The target was a BRCT domain of DNA topoisomerase 2-binding protein 1-A from Xenopus laevis. The site was a hydrophobic patch formed by helices, bordered by charged side chains and loops.

Target sequence: IAEGAFSGWKVILNVDQTKEPGFKRLLQSGGAKVFAGHSSPLFKEASHLFADFSKLKPDEPRVNVAEAAAQGVNCLKPEYIADYLMKELPPPMNNYCL

Starting antibody Fv: VH: QVQLVQSGAEVKKPGASVKVSCKGSGYLFEFDAHHWVRQAPGQRLEWIGEISDVVDREYYNQKFKGRVTLTVDISASTAYMELSSLRSEDTAVYYCARQPLRRGSPRRLDVWGQGTLVTVSS VL: DVVMTQSPLSLPVTPGEPASISCRSSQSLLESNGKNLLNWYLQKPGQSPQLLIYGASNRFSGVPDRFSGSGSGTDFTLKISRVEAEDVGVYYCMQWLQRPPTFGQGTKVEIK

The predicted pose of the binder on its target:
Amino acid sequence: IAEGAFSGWKVILNVDQTKEPGFKRLLQSGGAKVFAGHSSPLFKEASHLFADFSKLKPDEPRVNVAEAAAQGVNCLKPEYIADYLMKELPPPMNNYCL
Amino acid sequence: QVQLVQSGAEVKKPGASVKVSCKGSGYLFEFDAHHWVRQAPGQRLEWIGEISDVVDREYYNQKFKGRVTLTVDISASTAYMELSSLRSEDTAVYYCARQPLRRGSPRRLDVWGQGTLVTVSS
Amino acid sequence: DVVMTQSPLSLPVTPGEPASISCRSSQSLLESNGKNLLNWYLQKPGQSPQLLIYGASNRFSGVPDRFSGSGSGTDFTLKISRVEAEDVGVYYCMQWLQRPPTFGQGTKVEIK
């Protein structure tokens, strides 16, 4: 992973619980800050929110994407992370919106 | 040295399943994507699917969706491809290959396993 | 799916002579960032494929500089400036603009 690839990212995750540690290791290895949890007070500080509701059990809590987006958080599908790494220019975020 | 080493040849009957393993070494296995490609005798290469465990994504060629399952075991640095409901036309050499997830690099499969022959016959 | 068409399908060559392989795609492989998502692979007899060229023109590490790739959009060329005995095998182009990535038919290069 390129050093500093995610520098300045402040990330909220709402992904499969068993996969969350891997996401965190990836993001942190590229210099991102990764928050614990996905509570609404984090939306003021966060730059990115990655969620995959299709991988959650029906009873697992889901972050309020509309509220986060209203506060300026980039709310994106996880594949944005991989595509961001592979490209010189950031991919268009509108192709990855939650 | 980056290497992918696959499990040995398999002979199966129609209707059975096969699971091929692909062990990676010399790189951070969990951070790269792994692909599966097959080649039937005398035919061109055909992409089966990819697994990008680091972002929890699997993609399948629609031709094989429903019959193929891709998984990884991070602790063993091993990718697996399972193909079910085998038919004689599934006879092929099956390859695994690595896609490095590196910023600024075009998509490519830079390291390939040695191949696993799967023969499906009555 | 994107259809990839190679020509010629068979290419007998004399050692030391140049060789040229054409690859045409059914749609442009130019990504919005200006990069062409076209790769070239060599499959030597009895071996797995090995990467030669990525991004249409970038040589992979360890690939001799007698190999060069060129082209853009729908038309791409792989050139071998001086063919050596070790260059025999089947050459494939592959597009990866979109899934599924797809391969050409292959060009079999062999020594006369």

Every structure and outcome here came from computational prediction, not from a laboratory measurement. Binder residues are marked HC (heavy chain) or LC (light chain), and unmarked residues are the target's. Numbering runs sequentially along each chain and follows no antibody scheme.

## Design 1: HC V55I

HC V55, in CDR-H2, rested against F23, I81 and A82. With HC V55I, predicted binding went up, and this design became the incumbent. The isoleucine kept F23 and traded the other contacts for P78, while HC Y59 gained a hydrogen bond to E79. The longer side chain probably fitted the patch better.

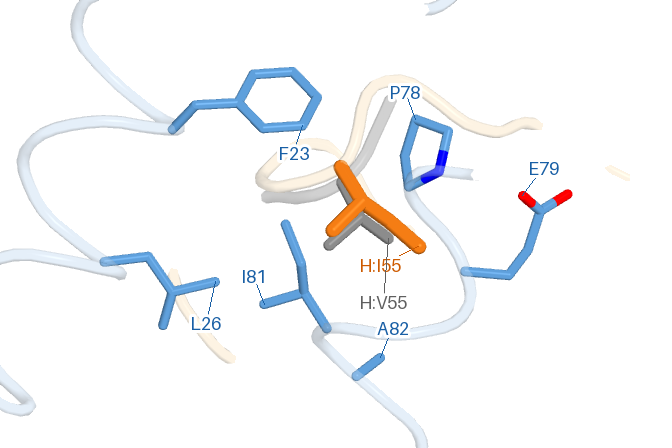
HC V55I near F23, P78, I81 and A82, with the old side chain gray, the new one orange and target residues blue. These views use one predicted model apiece and draw its polar contacts as dashes; the text goes by what most predictions agree on, which may be fewer bonds.

## Design 2: HC R57I

HC R57 formed salt bridges with D52 and E79 and lay against P78. The isoleucine variant showed a large loss in predicted affinity. It had no reliable docking position, plausibly because the swap gave up the charge pairing with nothing to compensate.

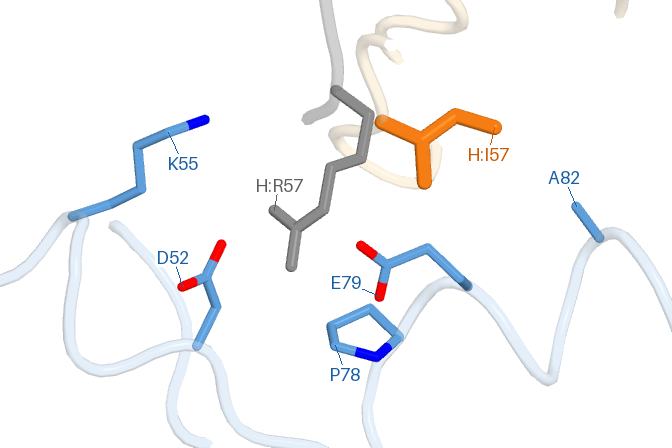
HC R57I beside target D52, P78 and E79.

## Design 3: HC S105T

HC S105, in CDR-H3, shared a main-chain hydrogen bond with M86. Against the incumbent, HC S105T likely lost heavily on binding. Its placement was uncertain. Threonine can make the same bond, so the contact alone did not explain this, though its branched side chain may have distorted the loop.

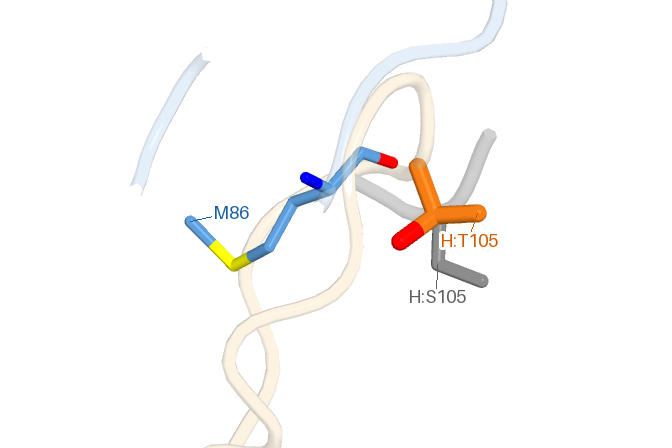
HC S105T beside M86, overlaid on the earlier design's pose.

## Design 4: HC D53A

HC D53 made a salt bridge with K19. With alanine there, predicted binding fell sharply. No convincing complex emerged. A methyl group cannot pair with lysine, so CDR-H2 probably lost an anchor.

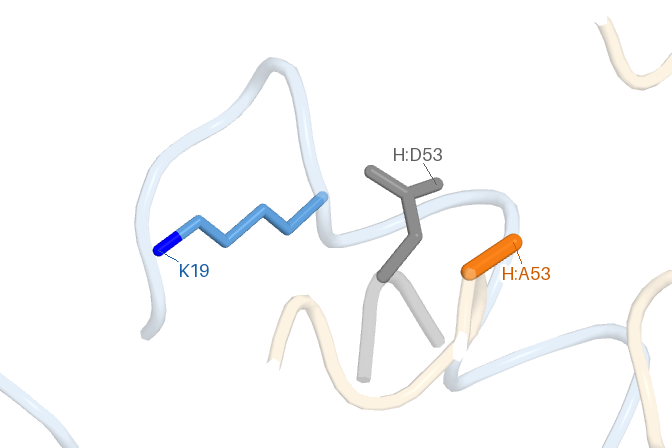
HC D53A beside K19.

## Design 5: HC P100I

HC P100 only grazed M86. Modelled against the target, HC P100I gave a large loss in affinity. The Fv could not be placed reliably. So faint a contact hardly accounted for that, and proline's ring may instead have held CDR-H3 in shape.

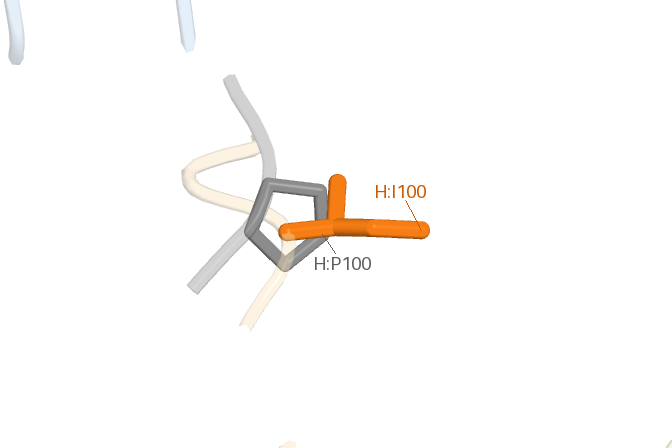
HC P100I, with no target residue close enough to draw.

## Design 6: HC R107N

HC R107 made a glancing contact with D83. Against the incumbent, HC R107N likely lost on binding, though less severely than the preceding swaps. The binding mode was unresolved. Short, neutral asparagine may have forfeited an attraction to the acidic D83.

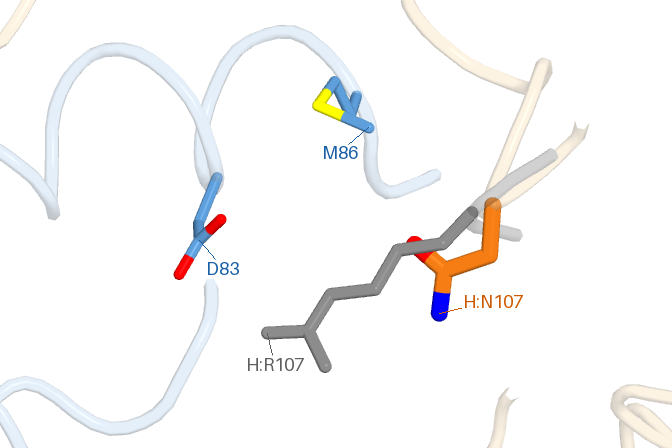
HC R107N near D83 and M86.

## Design 7: HC D56N

HC D56 sat against K19 and F23 and formed a salt bridge with K55, but also lay near the like charges of D16 and D52. On the swap to asparagine, predicted binding dropped steeply. No dependable pose remained. The attraction to K55 apparently mattered more than any relief from the neighbouring acids.

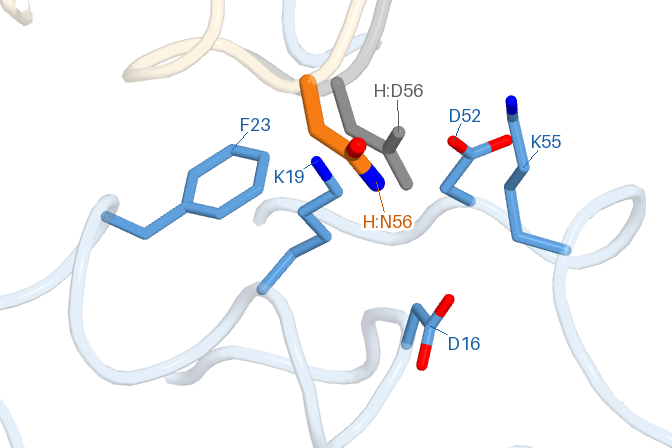
HC D56N among target D16, K19, F23, D52 and K55, overlaid on the earlier design's pose.

## Design 8: HC R57V + HC R102Q

HC R57 paired with D52 and E79, while HC R102 brushed L85 and M86. The double variant showed a large loss in computed affinity. Its orientation on the target was uncertain. Removing both positive charges may have cost too much, but neither swap could be blamed individually.

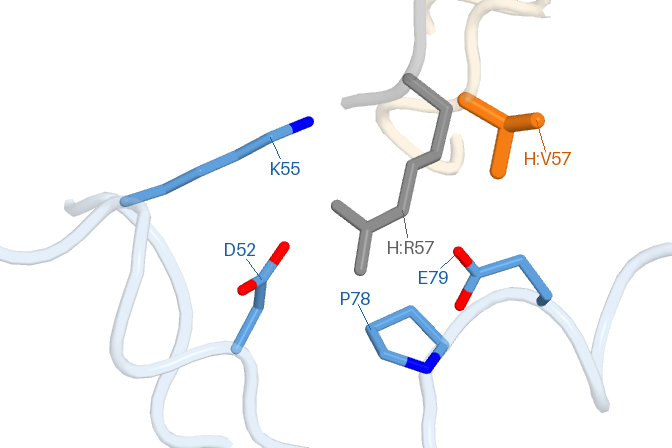
HC R57V beside target D52, P78 and E79.

## Design 9: LC E31L

LC E31, in CDR-L1, formed a salt bridge with K87. Against the incumbent, LC E31L likely lost on binding by a wide margin. There was no trustworthy interface to inspect. Leucine offered the lysine no countercharge, which probably loosened the light chain's hold on this loop.

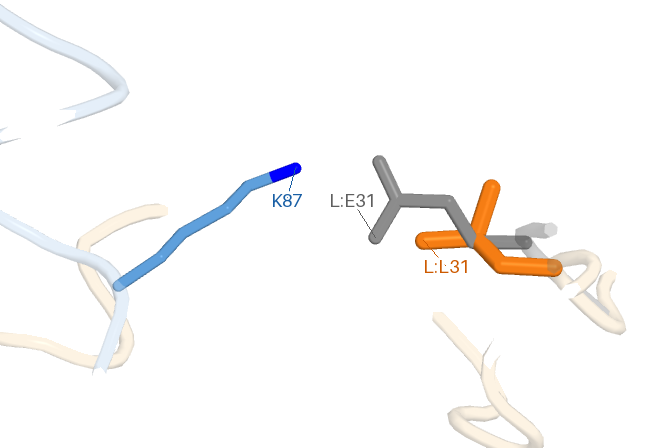
LC E31L beside K87, overlaid on the earlier design's pose.

## Design 10: HC V54I

HC V54 leaned on L26. With isoleucine there, predicted binding rose, and the swap joined HC V55I in the incumbent. HC I54 reached G22 as well as L26, its extra carbon presumably filling space over the glycine. Elsewhere, HC R103 exchanged its main-chain hydrogen bond with L85 for a bond to the E3 backbone and contact with A5.

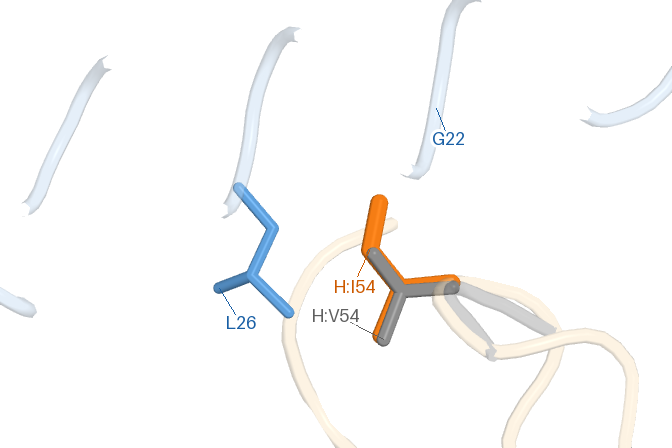
HC V54I beside G22 and L26.

## Design 11: LC S32P

LC S32 had no consistent contact with the target. The proline variant suffered a large loss in predicted affinity. No clear pose was found, and no direct contact explained why. Proline may have bent CDR-L1 and displaced the adjacent LC E31.

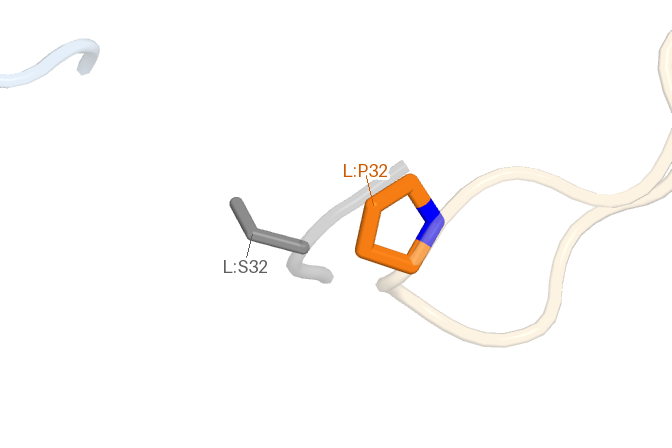
LC S32P, with no target residue close enough to draw.

## Design 12: HC I54A + HC R57I

HC I54 covered G22 and L26, and HC R57 engaged D52, P78 and E79. Against the incumbent, the pair likely lost badly on binding. The complex was poorly defined. HC R57I had already been costly alone, so the effect of alanine's smaller packing surface could not be separated out.

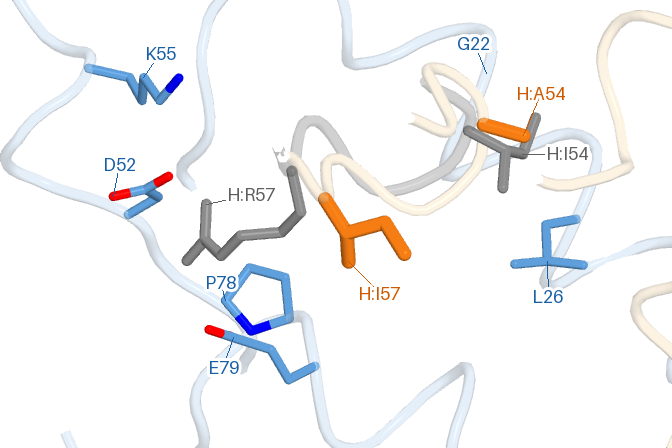
HC I54A + HC R57I near target G22, L26, D52 and E79, overlaid on the earlier design's pose.

## Design 13: HC L101F

HC L101 nestled among L26, A82, L85 and M86. With phenylalanine, predicted binding went far down. The ring retained only A82 and M86. HC R103 touched A2 but lost its bond to E3, and HC R107 lost the salt bridge it had by then formed with D83. The rigid ring probably fitted this hollow poorly and shifted CDR-H3.

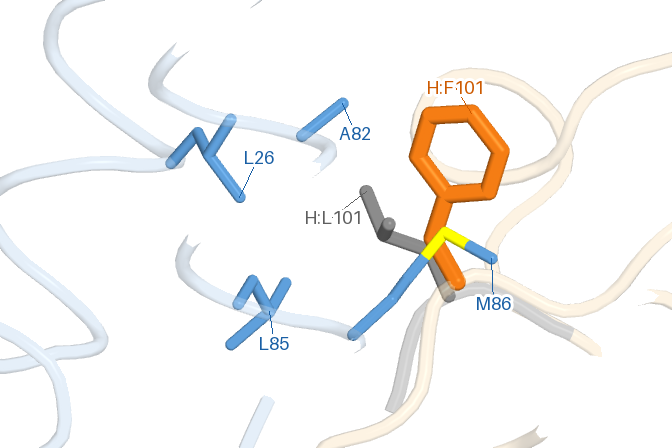
HC L101F among L26, A82, L85 and M86.

## Design 14: HC S52L + HC R57V

HC S52 made no lasting target contact, while HC R57 still bridged to D52 and E79. Modelled against the target, the pair gave a gain in affinity, and both swaps entered the incumbent. HC L52 touched A82, and HC V57 lay against P78, E79 and A82.

Nearby, HC D53 and HC I54 gained backbone hydrogen bonds with K19 and F23 respectively, and HC I55 reached L26. HC D56 left F23, and the bonds from HC R103 to E3 and HC G104 to L85 disappeared. Better CDR-H2 packing may have repaid the lost salt bridges. HC V57 had fared poorly with a different partner, suggesting that context mattered, but neither swap was tested alone.

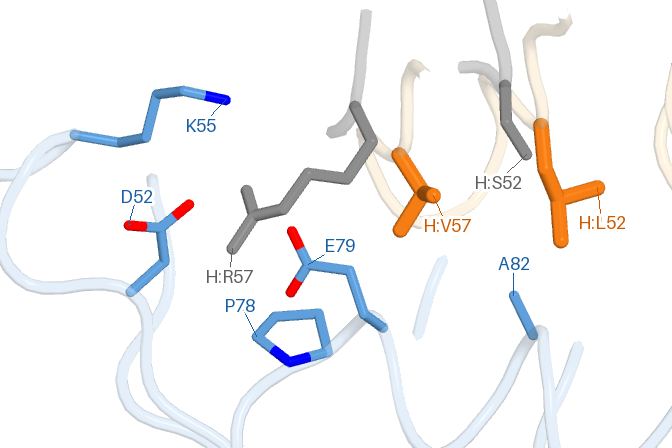
HC S52L + HC R57V near target D52, P78, E79 and A82.

## Design 15: LC N33D

LC N33 rested on L89. Against the incumbent, LC N33D likely won on binding by a wide margin, and it was kept. The aspartate preserved that contact and added hydrogen bonds to the E88 and L89 backbone, probably because a carboxylate accepts bonds from backbone amides well.

HC L28 also met I1, and HC R103 regained E3 and touched L85. Meanwhile HC L52 left A82, HC I55 left L26, and HC D53 lost its backbone bond to K19.

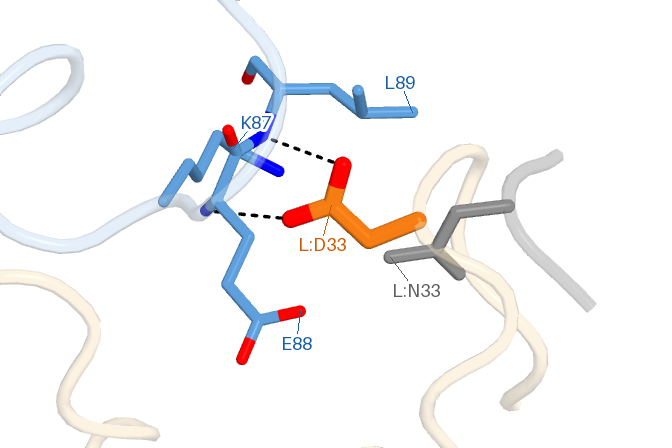
LC N33D beside K87, E88 and L89.

## What the target wanted

The best design carried HC S52L + HC V54I + HC V55I + HC R57V + LC N33D. It was predicted to bind far better than the start, with a confidently modelled interface.

Final sequence: VH: QVQLVQSGAEVKKPGASVKVSCKGSGYLFEFDAHHWVRQAPGQRLEWIGEILDIIDVEYYNQKFKGRVTLTVDISASTAYMELSSLRSEDTAVYYCARQPLRRGSPRRLDVWGQGTLVTVSS VL: DVVMTQSPLSLPVTPGEPASISCRSSQSLLESDGKNLLNWYLQKPGQSPQLLIYGASNRFSGVPDRFSGSGSGTDFTLKISRVEAEDVGVYYCMQWLQRPPTFGQGTKVEIK

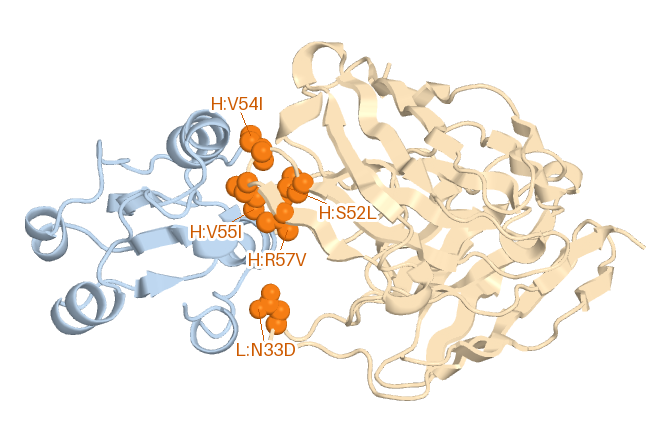
The whole final complex, with the target pale blue, the binder pale orange and side chains that differ from the start as orange spheres.

At the hydrophobic centre, the predictions favored aliphatic side chains: HC I54 over G22 and L26, HC I55 on F23, and HC L101, in preference to phenylalanine, against A82, L85 and M86. Around it they favored acids, with HC D53 facing K19, HC D56 facing K55, LC E31 facing K87, and LC D33 meeting the E88 and L89 backbone. Near D83, they preferred the basic HC R107 to asparagine. HC E30 on R25, HC F31 on I1 and L26, and LC K35 on E88 also lined the interface but were never varied.

The predictions argued against neutralizing the lysine-facing acids, and against swaps likely to reshape the loops at HC P100, HC S105 and LC S32, however little those side chains touched. They tolerated giving up the HC R57 salt bridges only when valine arrived together with HC L52.